Biochemist: The target is the 2Fe-2S iron-sulfur cluster binding domain-containing protein from a Saprospiraceae bacterium: MEWLTVYIRDKNQIDHAIQIPNEASYSLMELLKASELPILGTCGGMALCASCHIYVHSENILPGMKDAEELLLDSLVNSQTNSRLSCQIPVGDYLDQLIIEIADQ

The starting nanobody is: QVQLVESGGGLVRTGGSLRLSCAASGSLSSQSLSKWYRQAPGLQREWIATILSDGSTTYASSVEGRFTGSRENEETVYLYLNNLEPEDTAVYYCEVPDLASKGIYWGQGTQVTVSS

Modelled complex:
Amino acid sequence: MEWLTVYIRDKNQIDHAIQIPNEASYSLMELLKASELPILGTCGGMALCASCHIYVHSENILPGMKDAEELLLDSLVNSQTNSRLSCQIPVGDYLDQLIIEIADQ
Amino acid sequence: QVQLVESGGGLVRTGGSLRLSCAASGSLSSQSLSKWYRQAPGLQREWIATILSDGSTTYASSVEGRFTGSRENEETVYLYLNNLEPEDTAVYYCEVPDLASKGIYWGQGTQVTVSS
Repeated sequence: MEWLTVYIRDKNQIDHAIQIPNEASYSLMELLKASELPILGTCGGMALCASCHIYVHSENILPGMKDAEELLLDSLVNSQTNSRLSCQIPVGDYLDQLIIEIADQ
Repeated sequence: QVQLVESGGGLVRTGGSLRLSCAASGSLSSQSLSKWYRQAPGLQREWIATILSDGSTTYASSVEGRFTGSRENEETVYLYLNNLEPEDTAVYYCEVPDLASKGIYWGQGTQVTVSS
């Protein structure tokens, strides 16, 4: 089984590296939460929420945003052009060496 | 060594209810998240629910409103199956990734049979 490396700056500005399984049935958010780093809040059972907001700093080509993700991000005051919702990003080869920062909630 | 055990399956009538459980044991001491799947004979495995470490849940549209997941503790989650239909007949599995051990674990499955 192939494992990918993702680099993360958490809310406290501390850098981490984690390894995640290359399995498309998982989302990036699910595996970030599984890492037990202090990085994400609770969505409260919602499929889409602002607590999974991240900034992408590396040049990886990620799957495009769907309308619902774009609309939610447009409503956030701290959203930037490199913003994504990690719950909307399935795991795939394109995540290897990804560099992200957890957005402040 | 057995790391995950599903249980709680059985034979029920249409409209009945069951509670499935998925318990971590052995070298897998906790469930960081739990994905539930089911597989009917001759069909591909179908994702049905995810239960996260914080207790939040998501469901496939085929079961939303009828199935409810909950976290009992770090080792054990439940999946409540309500208003069961014959089409829900399948072996039900839970799947847990463990990043520390670089493993993805699942158990032997538990059979759910819904009679008309």

Structural biologist: Every structure and outcome here is a computational prediction, and none comes from an assay.

Biochemist: With the nanobody numbered sequentially, what do Q31E, L33I and S53N do?

Structural biologist: In CDR1, Q31 has no steady contact, while L33 rests on the target's Y26 and E30. S53 in CDR2 grazes target K33. The mutant is far inferior by the score and has no reliable pose. The added negative charge or the altered branching could be responsible.

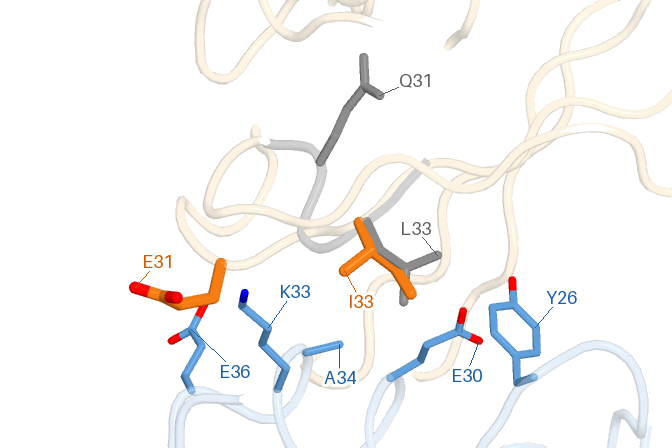
Binder L33I and Q31E near target Y26, E30 and A34, with old side chains gray, new ones orange and target residues blue. Throughout, dashed lines are the polar contacts of just the one model drawn; the discussion ignores those that don't recur across predictions.

Biochemist: What about L52F with P97A?

Structural biologist: L52 in CDR2 lies against target M29 and K33, and P97 in CDR3 against target Y26. By the score this pair is superior, so it becomes the reference. F52 packs against target E30 and K33, whose aliphatic stems may suit a broad ring, and A97 keeps the Y26 contact. CDR1 gains hydrogen bonds to target E36 and the S35 backbone, though binder D54 loses its bond to target T42. Neither replacement can be credited alone.

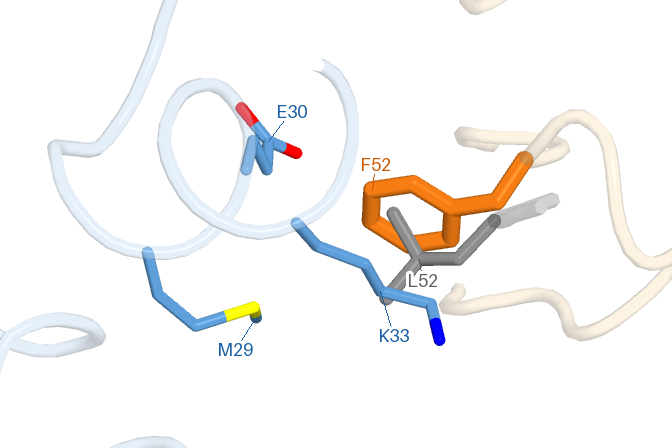
Binder L52F beside target M29, E30 and K33.

Biochemist: How do T50S and L99I compare with that reference?

Structural biologist: T50 hydrogen-bonds to target E30, and L99 in CDR3 sits against helix residues A34 and S35 of the target. Conservative as they are, the replacements prove far inferior by the score. S50 hardly reaches E30, and I99 keeps only A34. Threonine's methyl may orient its hydroxyl, and leucine's shape may fit the helix better.

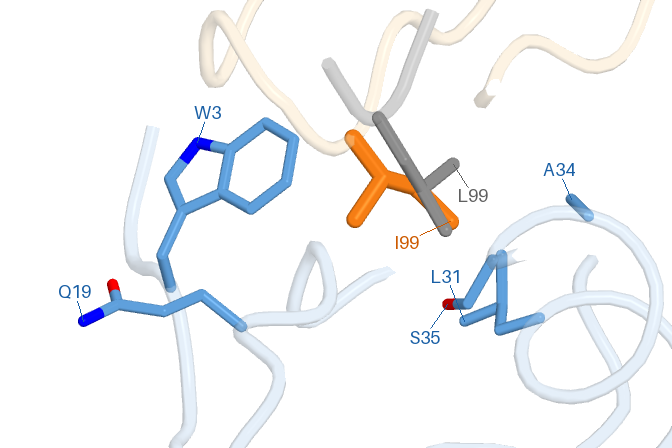
Binder L99I near target L31, A34 and S35.

Biochemist: And L99H with K102Q?

Structural biologist: L99 covers target A34 and S35, while K102 lies along target strand residues W3 and Q19. The result is far inferior by the score, with no dependable placement. Histidine may be too polar for its patch, and glutamine lacks lysine's long hydrocarbon stem.

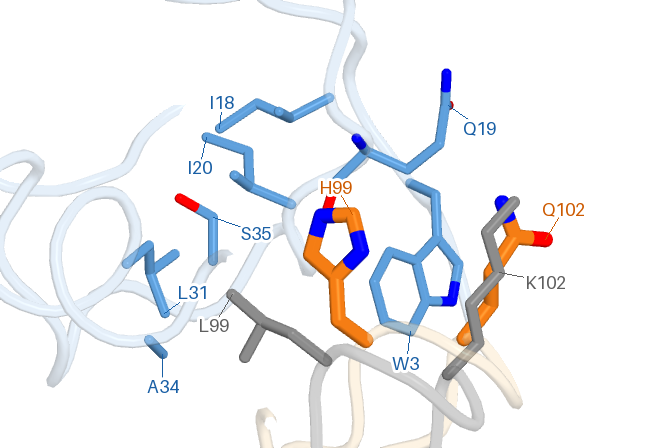
Binder L99H and K102Q near target W3, Q19, A34 and S35.

Biochemist: Suppose the replacements are S32D, S56G and E95I.

Structural biologist: The serines only brush target A34 and K33, respectively, whereas E95 both packs against and hydrogen-bonds to target Y26. This mutant is far inferior by the score, and its pose is uncertain. Isoleucine cannot accept that hydrogen bond, a plausible cost, although the other replacements may contribute.

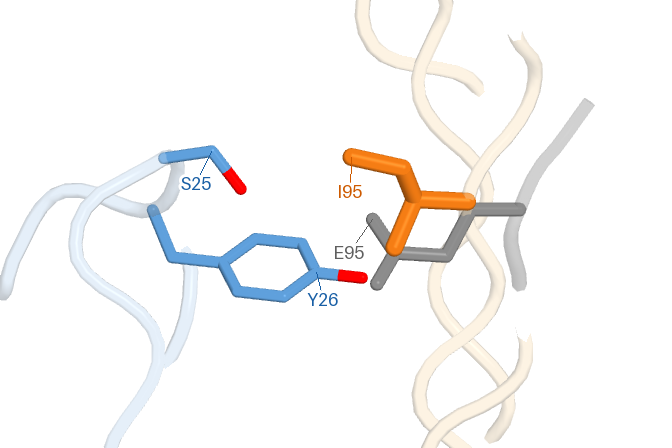
Binder E95I beside target S25 and Y26.

Biochemist: What happens with A97I and K102Y?

Structural biologist: A97 touches target Y26, and K102 touches target W3 and Q19. The score rates the pair inferior. Yet I97 keeps Y26 and adds target P21, while Y102 retains both of lysine's partners. The contacts don't explain the decline.

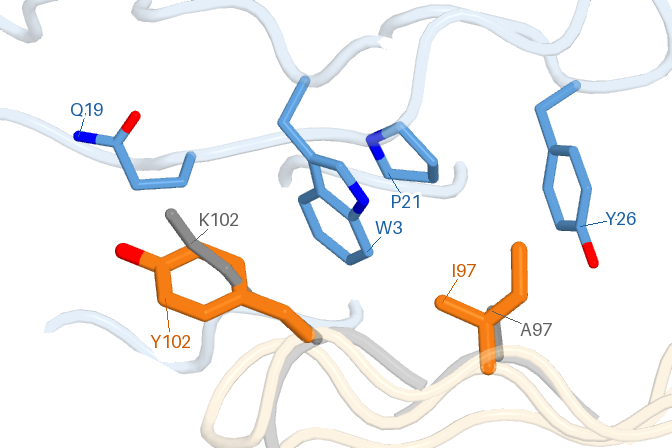
Binder A97I and K102Y near target W3, Q19, P21 and Y26.

Biochemist: How about K35Y and E95W?

Structural biologist: Binder K35 forms a salt bridge with target E30 and a hydrogen bond to the S25 backbone. Like E95, which bonds to target Y26, it also leans on that ring. The mutant is far inferior by the score, and no convincing complex emerges. Bulky aromatics probably crowd this site while removing its charged partners.

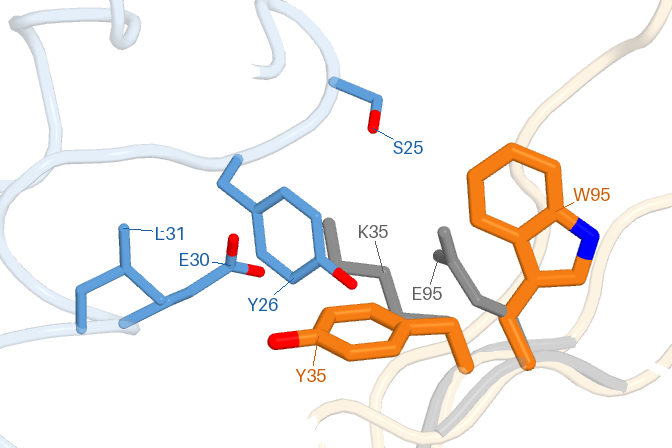
Binder K35Y and E95W overlaid on the reference pose, near target S25, Y26 and E30.

Biochemist: What of D98I, L99R and G103A in CDR3?

Structural biologist: D98 and G103 skim target W3, and L99 rests on target A34 and S35. By the score the combination is far inferior, without a trustworthy pose. Arginine brings charge to a small, largely nonpolar patch, and losing glycine may restrict the loop's shape.

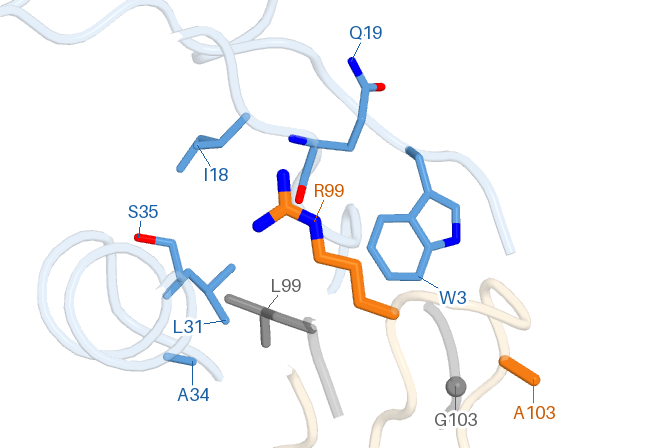
Binder L99R and G103A near target W3, A34 and S35.

Biochemist: And K35M, A97M and K102N together?

Structural biologist: Binder K35 engages target S25, Y26 and E30, A97 touches Y26, and K102 meets target W3 and Q19. These come out far inferior by the score, and the placement is unreliable. Methionine approximates lysine's shape but cannot make its salt bridge, which may matter, as may the shorter reach at 102.

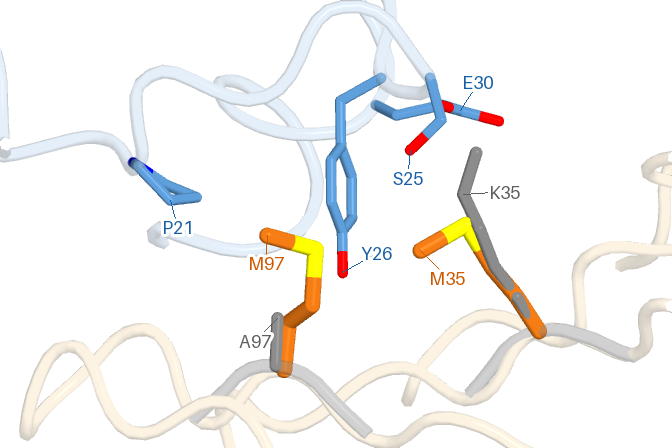
Binder K35M and A97M overlaid on the reference pose, near target P21, Y26 and E30.

Biochemist: Where do S30P, D54N and K102R land?

Structural biologist: Binder S30 hydrogen-bonds to target E36, D54 pairs with the charge of target K33, and K102 lies on target W3 and Q19. The mutant is inferior by the score. P30 and N54 only graze their partners, and R102 keeps W3 alone. Losing the hydrogen bond and salt bridge is a likely cost.

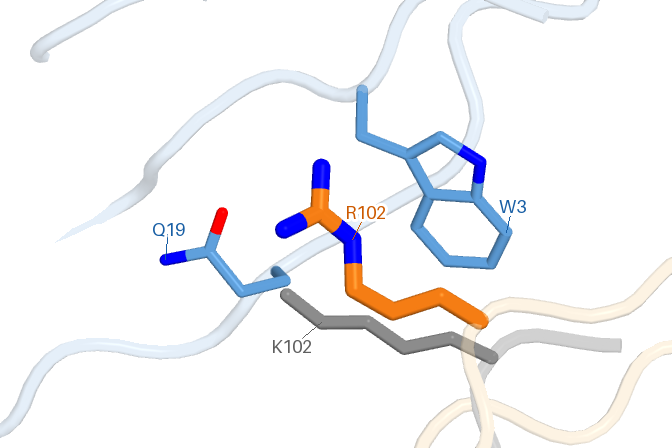
Binder K102R beside target W3 and Q19.

Biochemist: What do K35Y, S53N and L99F give?

Structural biologist: Binder K35 holds target S25, Y26 and E30. In this reference S53 hydrogen-bonds to target E36, and L99 meets target A34 and S35. The score finds this mutant far inferior, and its pose is unresolved. The salt bridge cannot form, and phenylalanine may be too large for leucine's place.

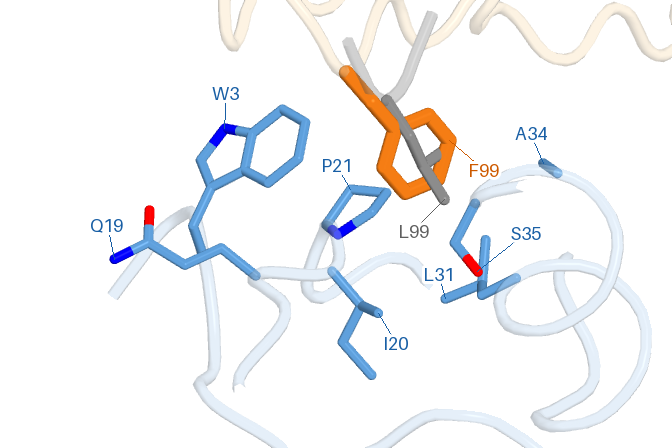
Binder L99F near target W3, L31, A34 and S35.

Biochemist: How does L33R with K35L fare?

Structural biologist: Binder L33 nestles against target Y26 and A34, near K35 and its salt bridge to target E30. The pair is far inferior by the score, with no credible docking. Apparently a positive charge at 33 cannot stand in for the one at 35, or it spoils a hydrophobic contact.

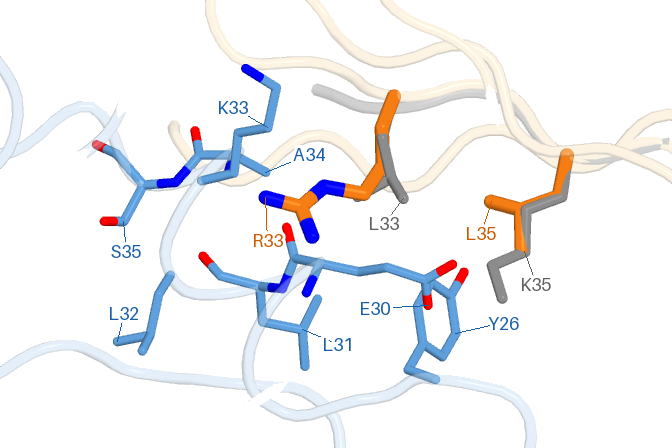
Binder L33R and K35L overlaid on the reference pose, near target Y26, E30 and A34.

Biochemist: What about T50K and I104T?

Structural biologist: T50 hydrogen-bonds to target E30, and I104 in CDR3 covers target M1, W3 and P21. By the score the mutant is inferior. K50 forms a salt bridge with E30 and bonds to the target's S25 backbone, but binder K35 loses those same interactions, and E95 loses its bond to target Y26. T104 keeps only M1. The new lysine seems to displace the existing one, while threonine covers less nonpolar surface.

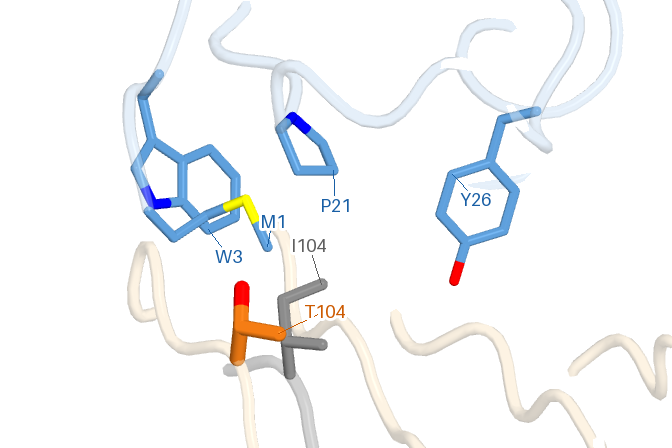
Binder I104T near target M1, W3 and P21.

Biochemist: And K35Y paired with G103A?

Structural biologist: Binder K35 contacts target S25, Y26 and E30, while G103 scarcely meets target W3. This is far inferior by the score, and no pose is dependable. Every mutant lacking K35 behaves this way, suggesting that the lysine matters, though it is never replaced alone.

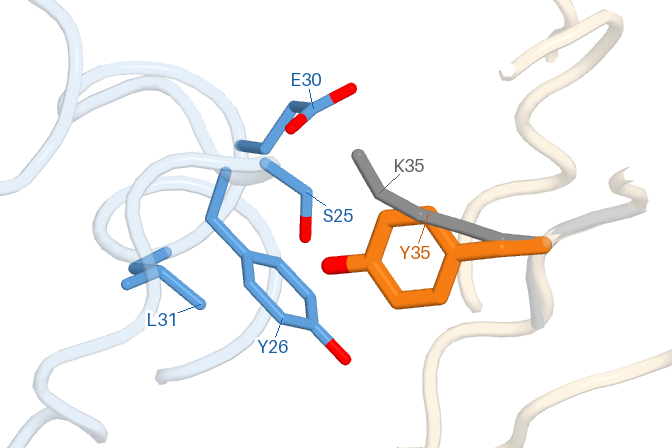
Binder K35Y overlaid on the reference pose, near target S25, Y26 and E30.

Biochemist: What comes of S53N, S56T and I104F?

Structural biologist: S53 hydrogen-bonds to target E36, S56 brushes target K33, and I104 lies over target M1, W3 and P21. The mutant is superior by the score, and all three replacements enter the reference. F104 keeps M1 and P21 and trades W3 for target E23 and Y26, while T56 packs against K33. N53 only skims E36, and binder K35 loses its backbone hydrogen bond. Broader packing plausibly outweighs those losses, though no replacement is isolated. S53N alone probably does not explain the earlier setbacks that include it.

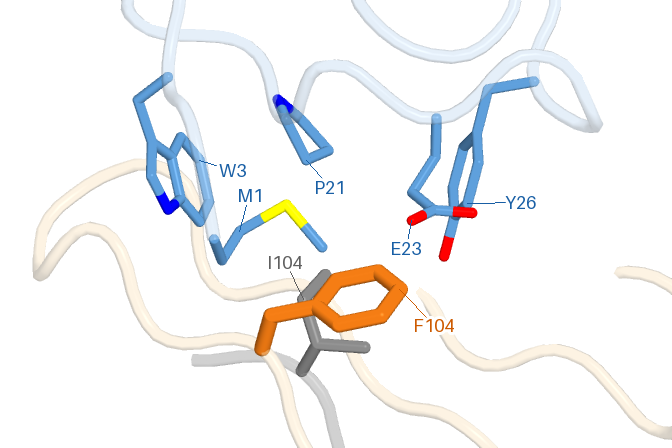
Binder I104F near target M1, P21, E23 and Y26.

Biochemist: From there, what do F52L, L99Y and G103K do?

Structural biologist: F52 rests on target E30 and K33, L99 now meets target L31, A34 and S35, and G103 grazes target W3. The score puts this mutant far inferior to the reference, with an uncertain pose. Leucine at 52 allows a pose in the starting design, so suspicion falls more on the bulk added to CDR3.

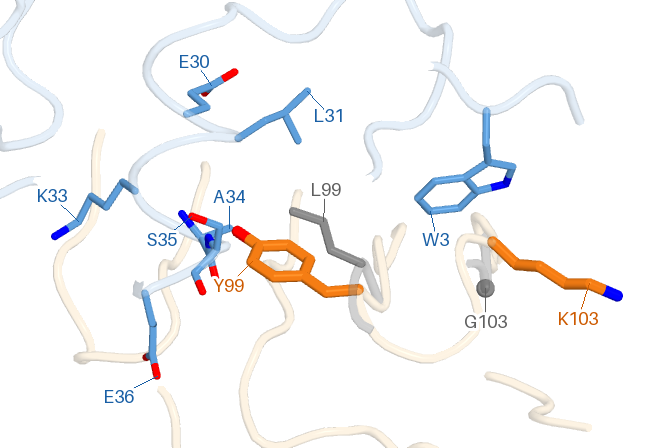
Binder L99Y and G103K overlaid on the reference pose, near target W3, L31, A34 and S35.

Biochemist: And D98G with F104S?

Structural biologist: D98 has only a glancing contact with target W3, whereas F104 spans target M1, P21, E23 and Y26. The pair is far inferior by the score and cannot be placed reliably. Serine would leave that surface uncovered, and glycine may loosen the loop.

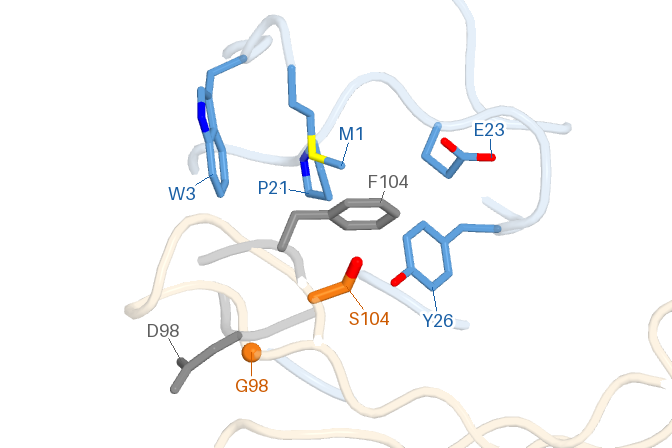
Binder F104S and D98G near target M1, W3, P21 and Y26.

Biochemist: Which design is best overall?

Structural biologist: The one carrying L52F, S53N, S56T, P97A and I104F. It is far superior to the start by the score, with a confidently predicted interface: QVQLVESGGGLVRTGGSLRLSCAASGSLSSQSLSKWYRQAPGLQREWIATIFNDGTTTYASSVEGRFTGSRENEETVYLYLNNLEPEDTAVYYCEVADLASKGFYWGQGTQVTVSS

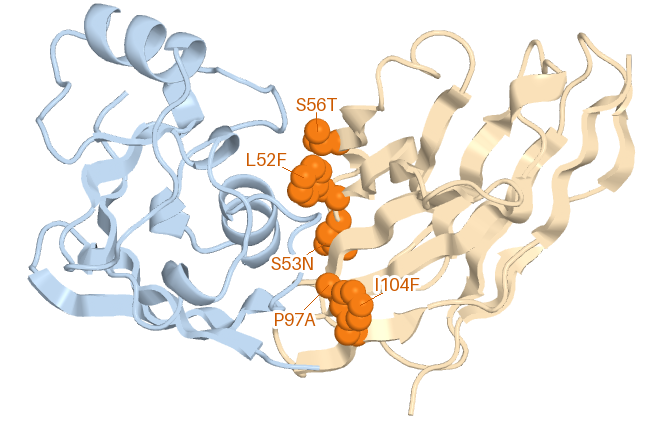
The whole final complex, with the target pale blue, the binder pale orange and side chains that differ from the start as orange spheres.

Biochemist: So what does this target want from a binder?

Structural biologist: The predictions favor surrounding target Y26 with binder L33, K35, E95, a small A97 and an aromatic F104 that also covers target M1 and P21. Target E30 suits a salt bridge from K35 and a hydrogen bond from T50, while target K33 suits an acidic D54 with F52 and T56 alongside. Leucine at 99 fits target L31, A34 and S35, and K102 lies along target W3 and Q19. Binder Q31 and framework Y37 add hydrogen bonds to the target's S35 backbone and S25, respectively.

The predictions disfavor replacing binder K35, E95, L99 or K102, adding a competing lysine at 50, or putting a small polar residue at 104. Because every mutant combines replacements, these preferences remain inferences.